The binder covers a stretch of β-sheet and the C-terminal tail of the sulfur carrier protein ThiS from Nitrospiraceae, a surface where hydrophobic side chains lie beside acidic ones. All structures and binding outcomes here are computed predictions, not laboratory measurements.

Target sequence: MHGRNTLAIAFLSIRMKIVVNGEHREAEEPLTVAQLLETLHLRSEQVAVEINLKILDRGEFLNWNLQDGDKVEILSFIGGGSPT

Starting binder, 67 residues: QKKLYKIKITFDGKEYYFNYYVPNDEDIIEIVIEFLELKRDLELGLKKDKYSKFKPIYKYLKKLKKQ

Modelled complex:
Amino acid sequence: MHGRNTLAIAFLSIRMKIVVNGEHREAEEPLTVAQLLETLHLRSEQVAVEINLKILDRGEFLNWNLQDGDKVEILSFIGGGSPT
Amino acid sequence: QKKLYKIKITFDGKEYYFNYYVPNDEDIIEIVIEFLELKRDLELGLKKDKYSKFKPIYKYLKKLKKQ
Repeated sequence: MHGRNTLAIAFLSIRMKIVVNGEHREAEEPLTVAQLLETLHLRSEQVAVEINLKILDRGEFLNWNLQDGDKVEILSFIGGGSPT
Repeated sequence: QKKLYKIKITFDGKEYYFNYYVPNDEDIIEIVIEFLELKRDLELGLKKDKYSKFKPIYKYLKKLKKQ
């Protein structure tokens, strides 16, 4: 039987399942859109994000908390000012 | 002056790449957002682009870009 203490709570995280571009992912709550993009090595300036058919404004990325079952679509671009 | 951009789109489990010549990042991000909007409309049951998913989307988004 697991005891409840500060160290046990600190390592226990709630895992959520989301779909990103049609692929299932597990992630730990809390997770913002900005943090998801960092995990995927994507720059906020170079992407558009849709969650559950709602297209997010770029200003929302930092404060948007993903939830279990969220369907996330991310489209990105490259080029313009840098060689690729 | 126009610059070369590439857009990566995932649709029906497949990846698609499009090249665009537009002046700046704001123009290309508008095109990316319009792709998302069209994809959303298709998922909501608008069947206009069912047969040629990328040709009509491609032409549509190019028209929405300021000419």

The binder's first strand pairs with the backbone of target S76, I78 and G80, while its first helix runs from target F77 across L75 and I55 to L53. Each step mutates the parent sequence, meaning the best design so far.

## Step 1: position 6

K to E at position 6 reverses the charge of a first-strand residue that packs and pairs with target I78. Predicted binding holds steady, and the parent sequence stays. Glutamate keeps both contacts, suggesting that charge matters little here.

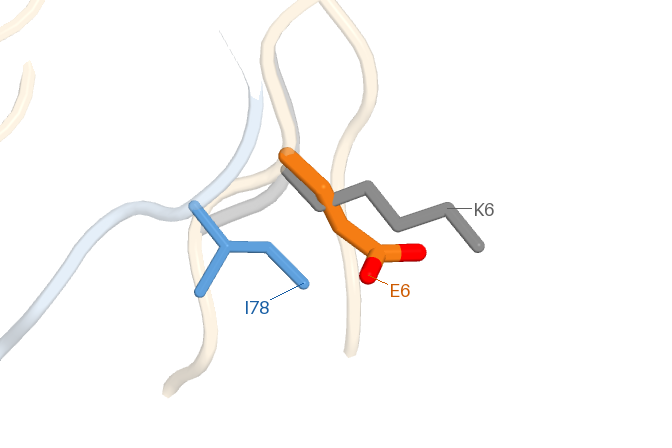
K to E at position 6 beside target I78, with the old side chain gray, the new one orange and target residues blue. These views use one predicted model apiece and draw its polar contacts as dashes; the text counts only contacts that most of the models share.

## Step 2: positions 6 and 29

K to F at position 6, against target I78, accompanies I to A at position 29, a helix residue resting on target V47 and F77. Predicted affinity falls, and both are dropped. The binder cannot be placed reliably. Alanine may leave the hydrophobic patch underfilled, though either mutation could be responsible.

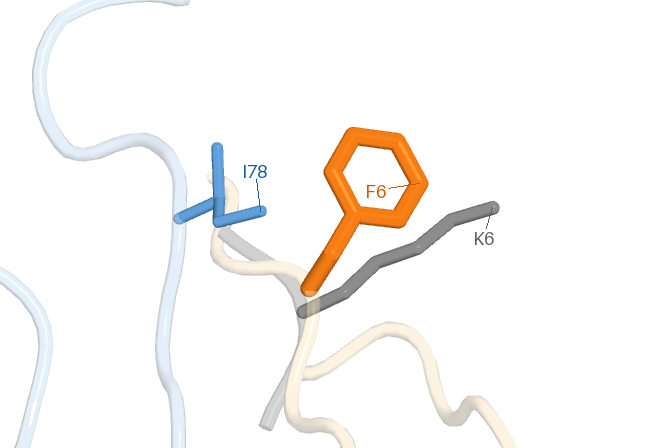
K to F at position 6, with target I78.

## Step 3: position 43

E to R at position 43 replaces a helix carboxylate lying close to the like charge of target E73. The binder is predicted to bind far more avidly and becomes the parent sequence. R43 forms a salt bridge with target E50, probably turning repulsion into attraction. Elsewhere, binder K2 and Y21 gain contact with target T84.

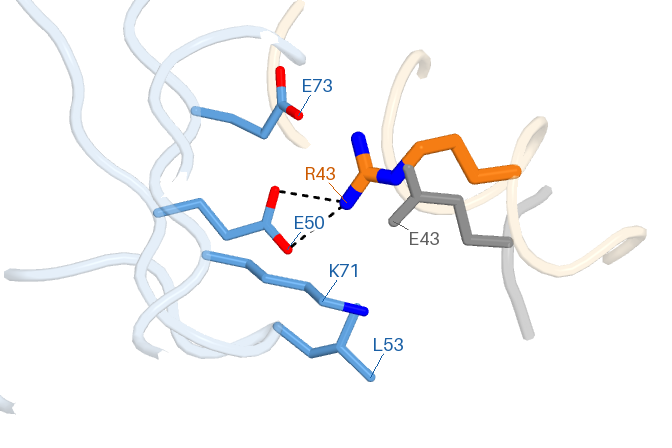
E to R at position 43, with target E50, L53, K71 and E73.

## Step 4: position 29

I to W at position 29 enlarges the side chain on target V47 and F77. The computed verdict is greatly reduced binding, so isoleucine stays. Tryptophan touches target A48 and F77 but leaves V47. Its bulk may shift the binder, which gains helix contacts with target A48 and I55 but releases T84 and loses the contact between its own D25 and target F77.

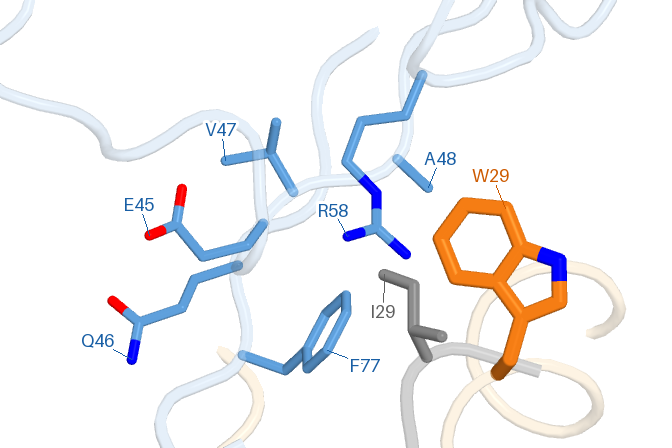
I to W at position 29, with target V47, A48 and F77.

## Step 5: positions 37 and 40

E to L at position 37 alters a contact with target I55. R to K at position 40 replaces a helix residue that lies against target E50 and L53 and hydrogen-bonds to the L53 backbone. The modelled grip loosens, and neither is kept. The local contacts survive and do not explain the decline, although the distant ones with target T84 disappear.

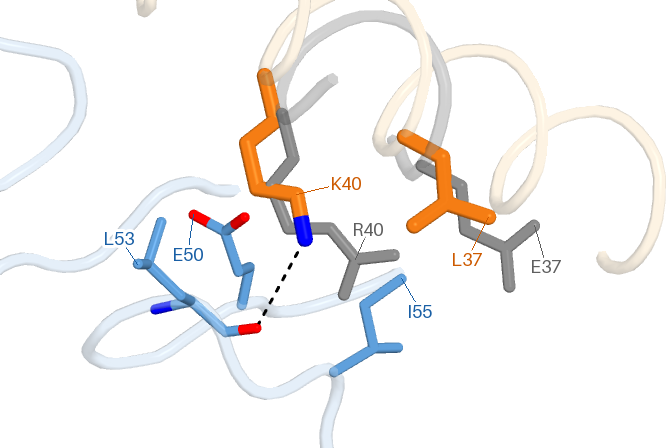
R to K at position 40 and E to L at position 37, with target E50, L53 and I55.

## Step 6: positions 8 and 32

K to R at position 8, which pairs with target S76, joins V to I at position 32, which sits on target L75 and F77. The variant is predicted to bind worse than the parent sequence and is set aside. The pairing persists and I32 additionally reaches target A48 and S76, but the T84 contacts vanish. The extra methyl group may crowd the interface, though its effect is not isolated.

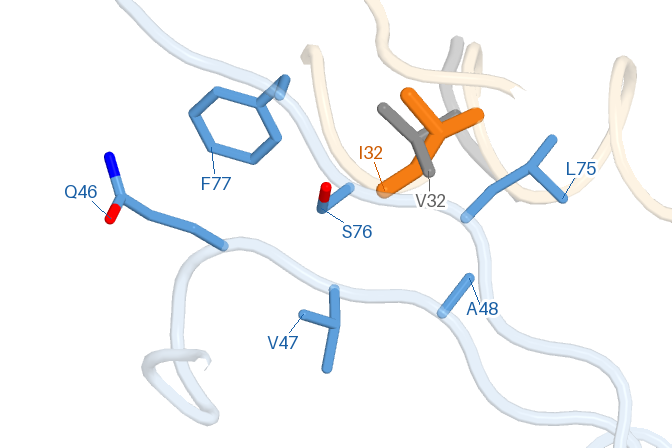
V to I at position 32, with target A48, L75, S76 and F77.

## Step 7: position 40

R to M at position 40 removes the charged group beside target E50 and L53. Predicted binding deteriorates sharply, so arginine remains. No dependable bound structure emerges. Methionine offers neither a positive charge nor a side-chain donor for the L53 backbone, which probably accounts for the loss.

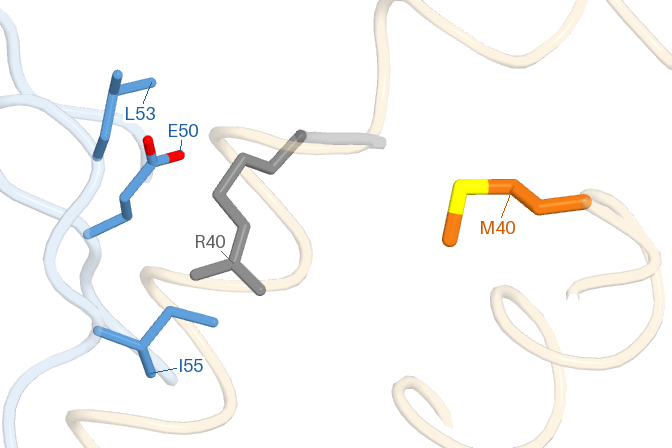
R to M at position 40, overlaid on the earlier design's pose, with target E50, L53 and I55.

## Step 8: positions 32 and 40

V to F at position 32, over target L75 and F77, comes with R to L at position 40, beside target E50 and L53. Computed affinity drops steeply, and the pair is discarded. The binder's placement is uncertain. Losing arginine could suffice, as in step 7, and phenylalanine may add crowding.

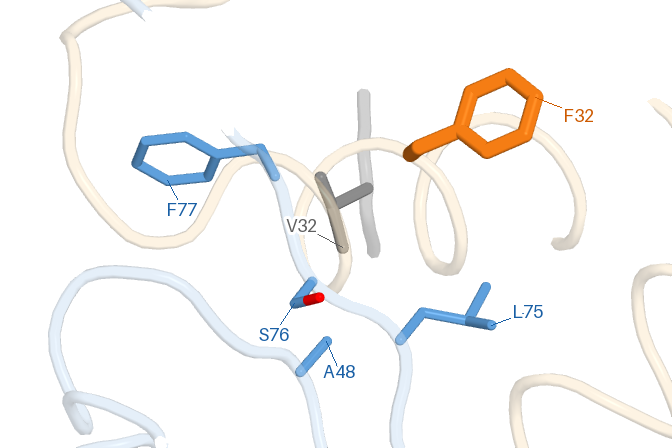
V to F at position 32, overlaid on the earlier design's pose, with target A48, L75, S76 and F77.

## Step 9: positions 21 and 33

Y to S at position 21 removes a second-strand ring from target T84, while I to M at position 33 replaces a helix residue that only grazes target A48. The binder is expected to bind much as before, and the parent sequence stands. S21 makes no lasting contact, whereas M33 meets target A48 and I55. The effects may be small or may cancel.

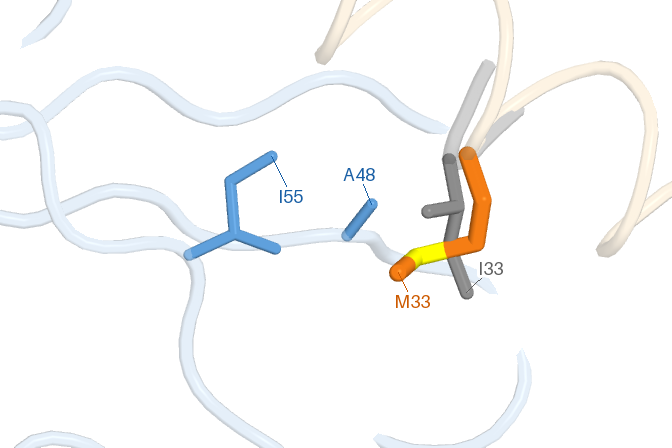
I to M at position 33, with target A48 and I55.

## Step 10: positions 8 and 43

K to Q at position 8, paired with target S76, accompanies R to Y at position 43, the salt-bridge partner of target E50. The prediction is much reduced binding, and neither carries forward. No bound arrangement is well defined. Given step 3, the lost charge at position 43 is the likelier cause.

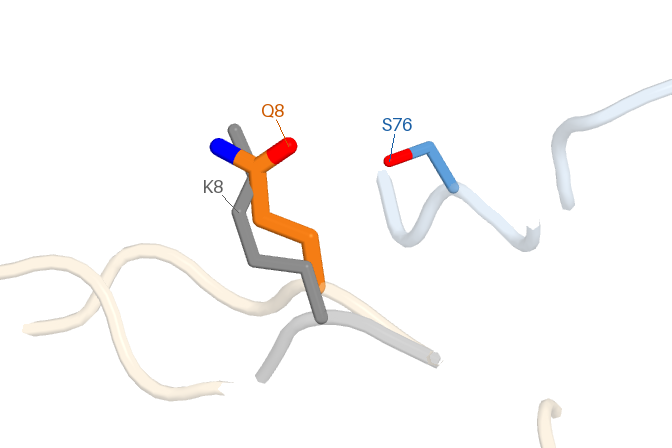
K to Q at position 8, with target S76.

## Step 11: position 28

I to Y at position 28 changes a helix residue that leans on target F77. The predicted grip is far looser, so isoleucine is retained. The new contacts cannot be assigned, but a large ring with a hydroxyl plausibly fits poorly in a space suited to a compact aliphatic group.

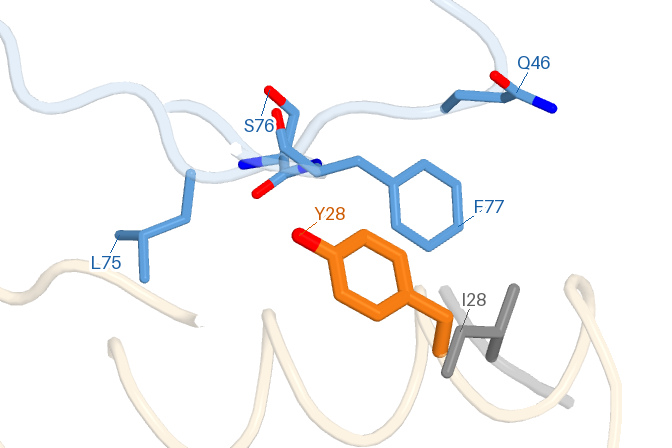
I to Y at position 28, with target Q46, L75, S76 and F77.

## Step 12: positions 28 and 39

I to L at position 28, on target F77, is combined with K to H at position 39, where lysine forms a salt bridge with target E73. The variant is computed to bind far worse and is dropped. It finds no convincing placement. Histidine, shorter and mostly neutral, probably forfeits the bridge, though leucine's different branching may also count.

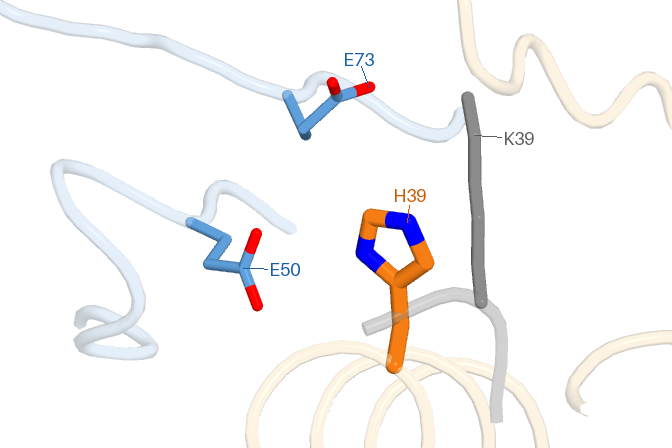
K to H at position 39, with target E50 and E73.

## Step 13: positions 12 and 29

D to K at position 12 changes a loop residue with no stable target contact, and I to M at position 29 changes the residue on target V47 and F77. Predicted binding improves, and both enter the parent sequence. K12 makes a backbone hydrogen bond with target N21 and touches G22. M29 keeps the old contacts and adds target A48, perhaps flexing to fit where tryptophan cannot. Either mutation could supply the gain.

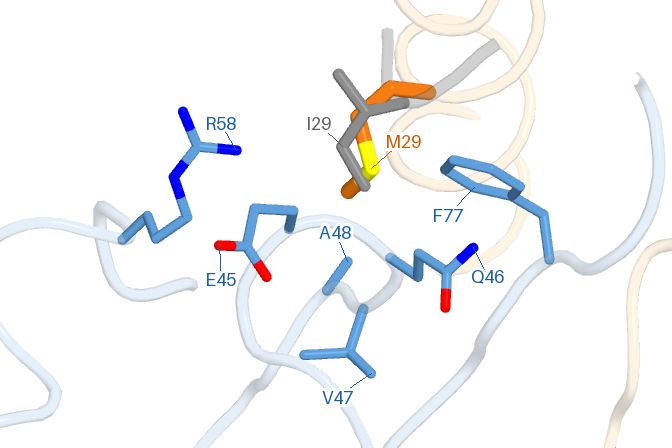
I to M at position 29, with target V47, A48 and F77.

## Step 14: position 37

E to K at position 37 reverses the charge next to target I55. Predicted affinity hardly moves, and glutamate stays. Lysine also rests on I55, suggesting that the hydrocarbon stem matters more than the charge. Binder K12 loses its hydrogen bond to target N21 at no evident cost.

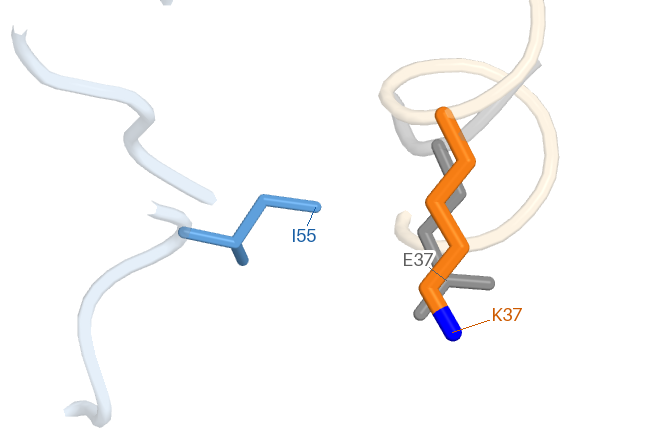
E to K at position 37, with target I55.

## Step 15: positions 22 and 60

V to S at position 22, in the second strand, and Y to F at position 60, in the second helix, affect residues without persistent target contact. The binder is modelled to bind more avidly, and both are carried forward. Neither new residue engages the target, but binder V32 gains contact with target S76, and binder L36 with target E73. The fold may adjust subtly, but the cause is unclear.

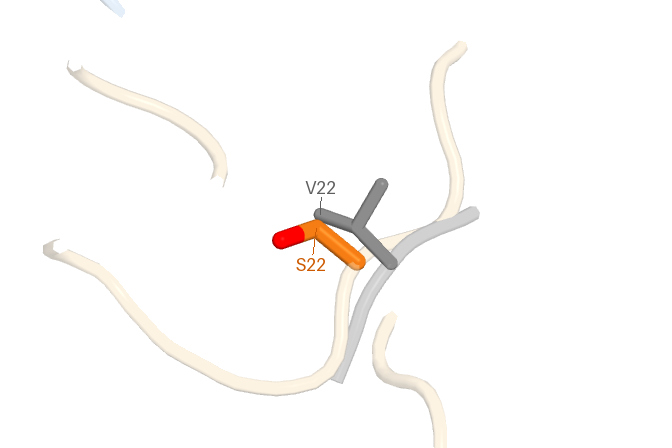
V to S at position 22, with no target residue near enough to draw.

## Step 16: positions 2 and 36

K to S at position 2 alters a backbone partner of target T84. L to R at position 36 replaces a helix residue nestled among target A48, V49, E50, I55, E73 and L75. The computed verdict is severely reduced binding, and the parent sequence is kept. The bound geometry is unresolved. Burying a charge in this largely hydrophobic site is the likely cause, although the mutations are not tested apart.

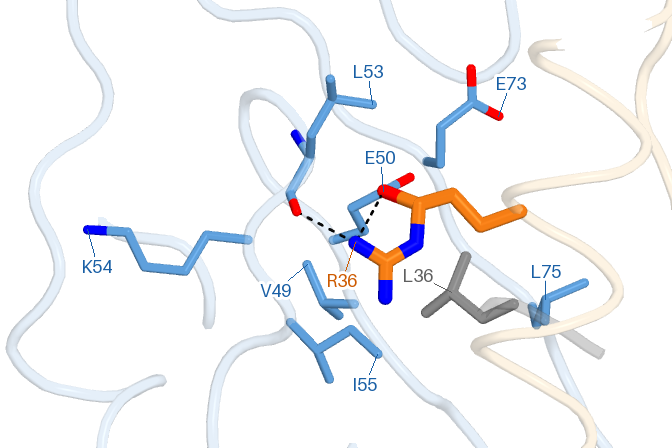
L to R at position 36, with target V49, E50, I55, E73 and L75.

## Step 17: positions 11 and 50

F to V at position 11 shrinks a first-strand residue touching target G22, while K to Y at position 50 alters a loop residue with no regular target partner. The predicted grip is about the same, and neither is adopted. V11 only brushes target N21 and binder Y50 stays unengaged, so the ring at position 11 seems dispensable.

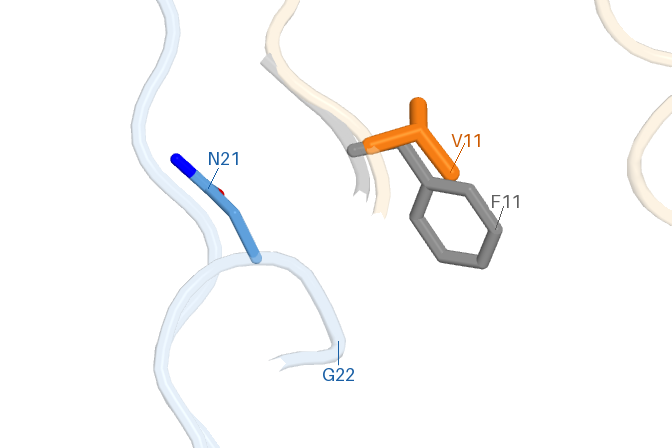
F to V at position 11, with target N21 and G22.

## The resulting design

The best design comes from step 15 and is predicted to bind far better than the start, with a confidently modelled interface. It carries D to K at position 12, V to S at 22, I to M at 29, E to R at 43 and Y to F at 60.

Final binder: QKKLYKIKITFKGKEYYFNYYSPNDEDIMEIVIEFLELKRDLRLGLKKDKYSKFKPIYKFLKKLKKQ

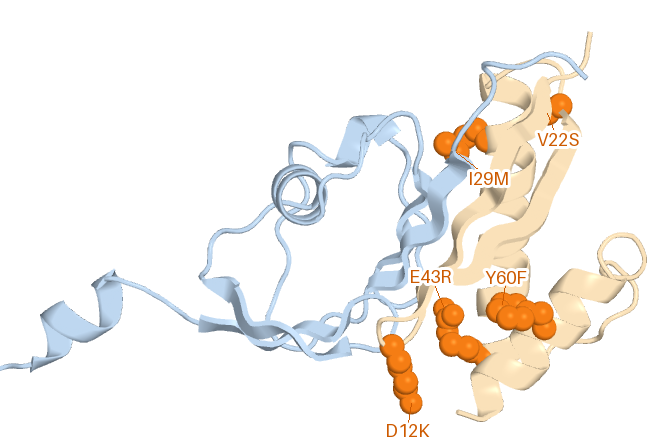
The final complex, with the target pale blue, the binder pale orange and side chains that differ from the start as orange spheres.

## What ThiS wants from a binder

The predictions favor a strand that pairs with the target's C-terminal segment through binder positions 4, 6 and 8. These are backbone bonds, and position 6 accepts either charge. Alongside it, they favor aliphatic helix residues of moderate size: I28, I29 or M29, and V32 around target F77, with L36 between target I55 and L75.

Farther along the helix, they favor long, positive side chains: K39 facing target E73, R40 reaching the target L53 backbone, and R43 facing target E50, the clearest gain from a single mutation. They argue against large aromatics at positions 28 and 29, a nonpolar residue at 40 and an acid at 43. With less certainty, since the evidence comes from paired mutations, they also disfavor alanine at 29, extra bulk at 32, arginine at 36 and histidine at 39.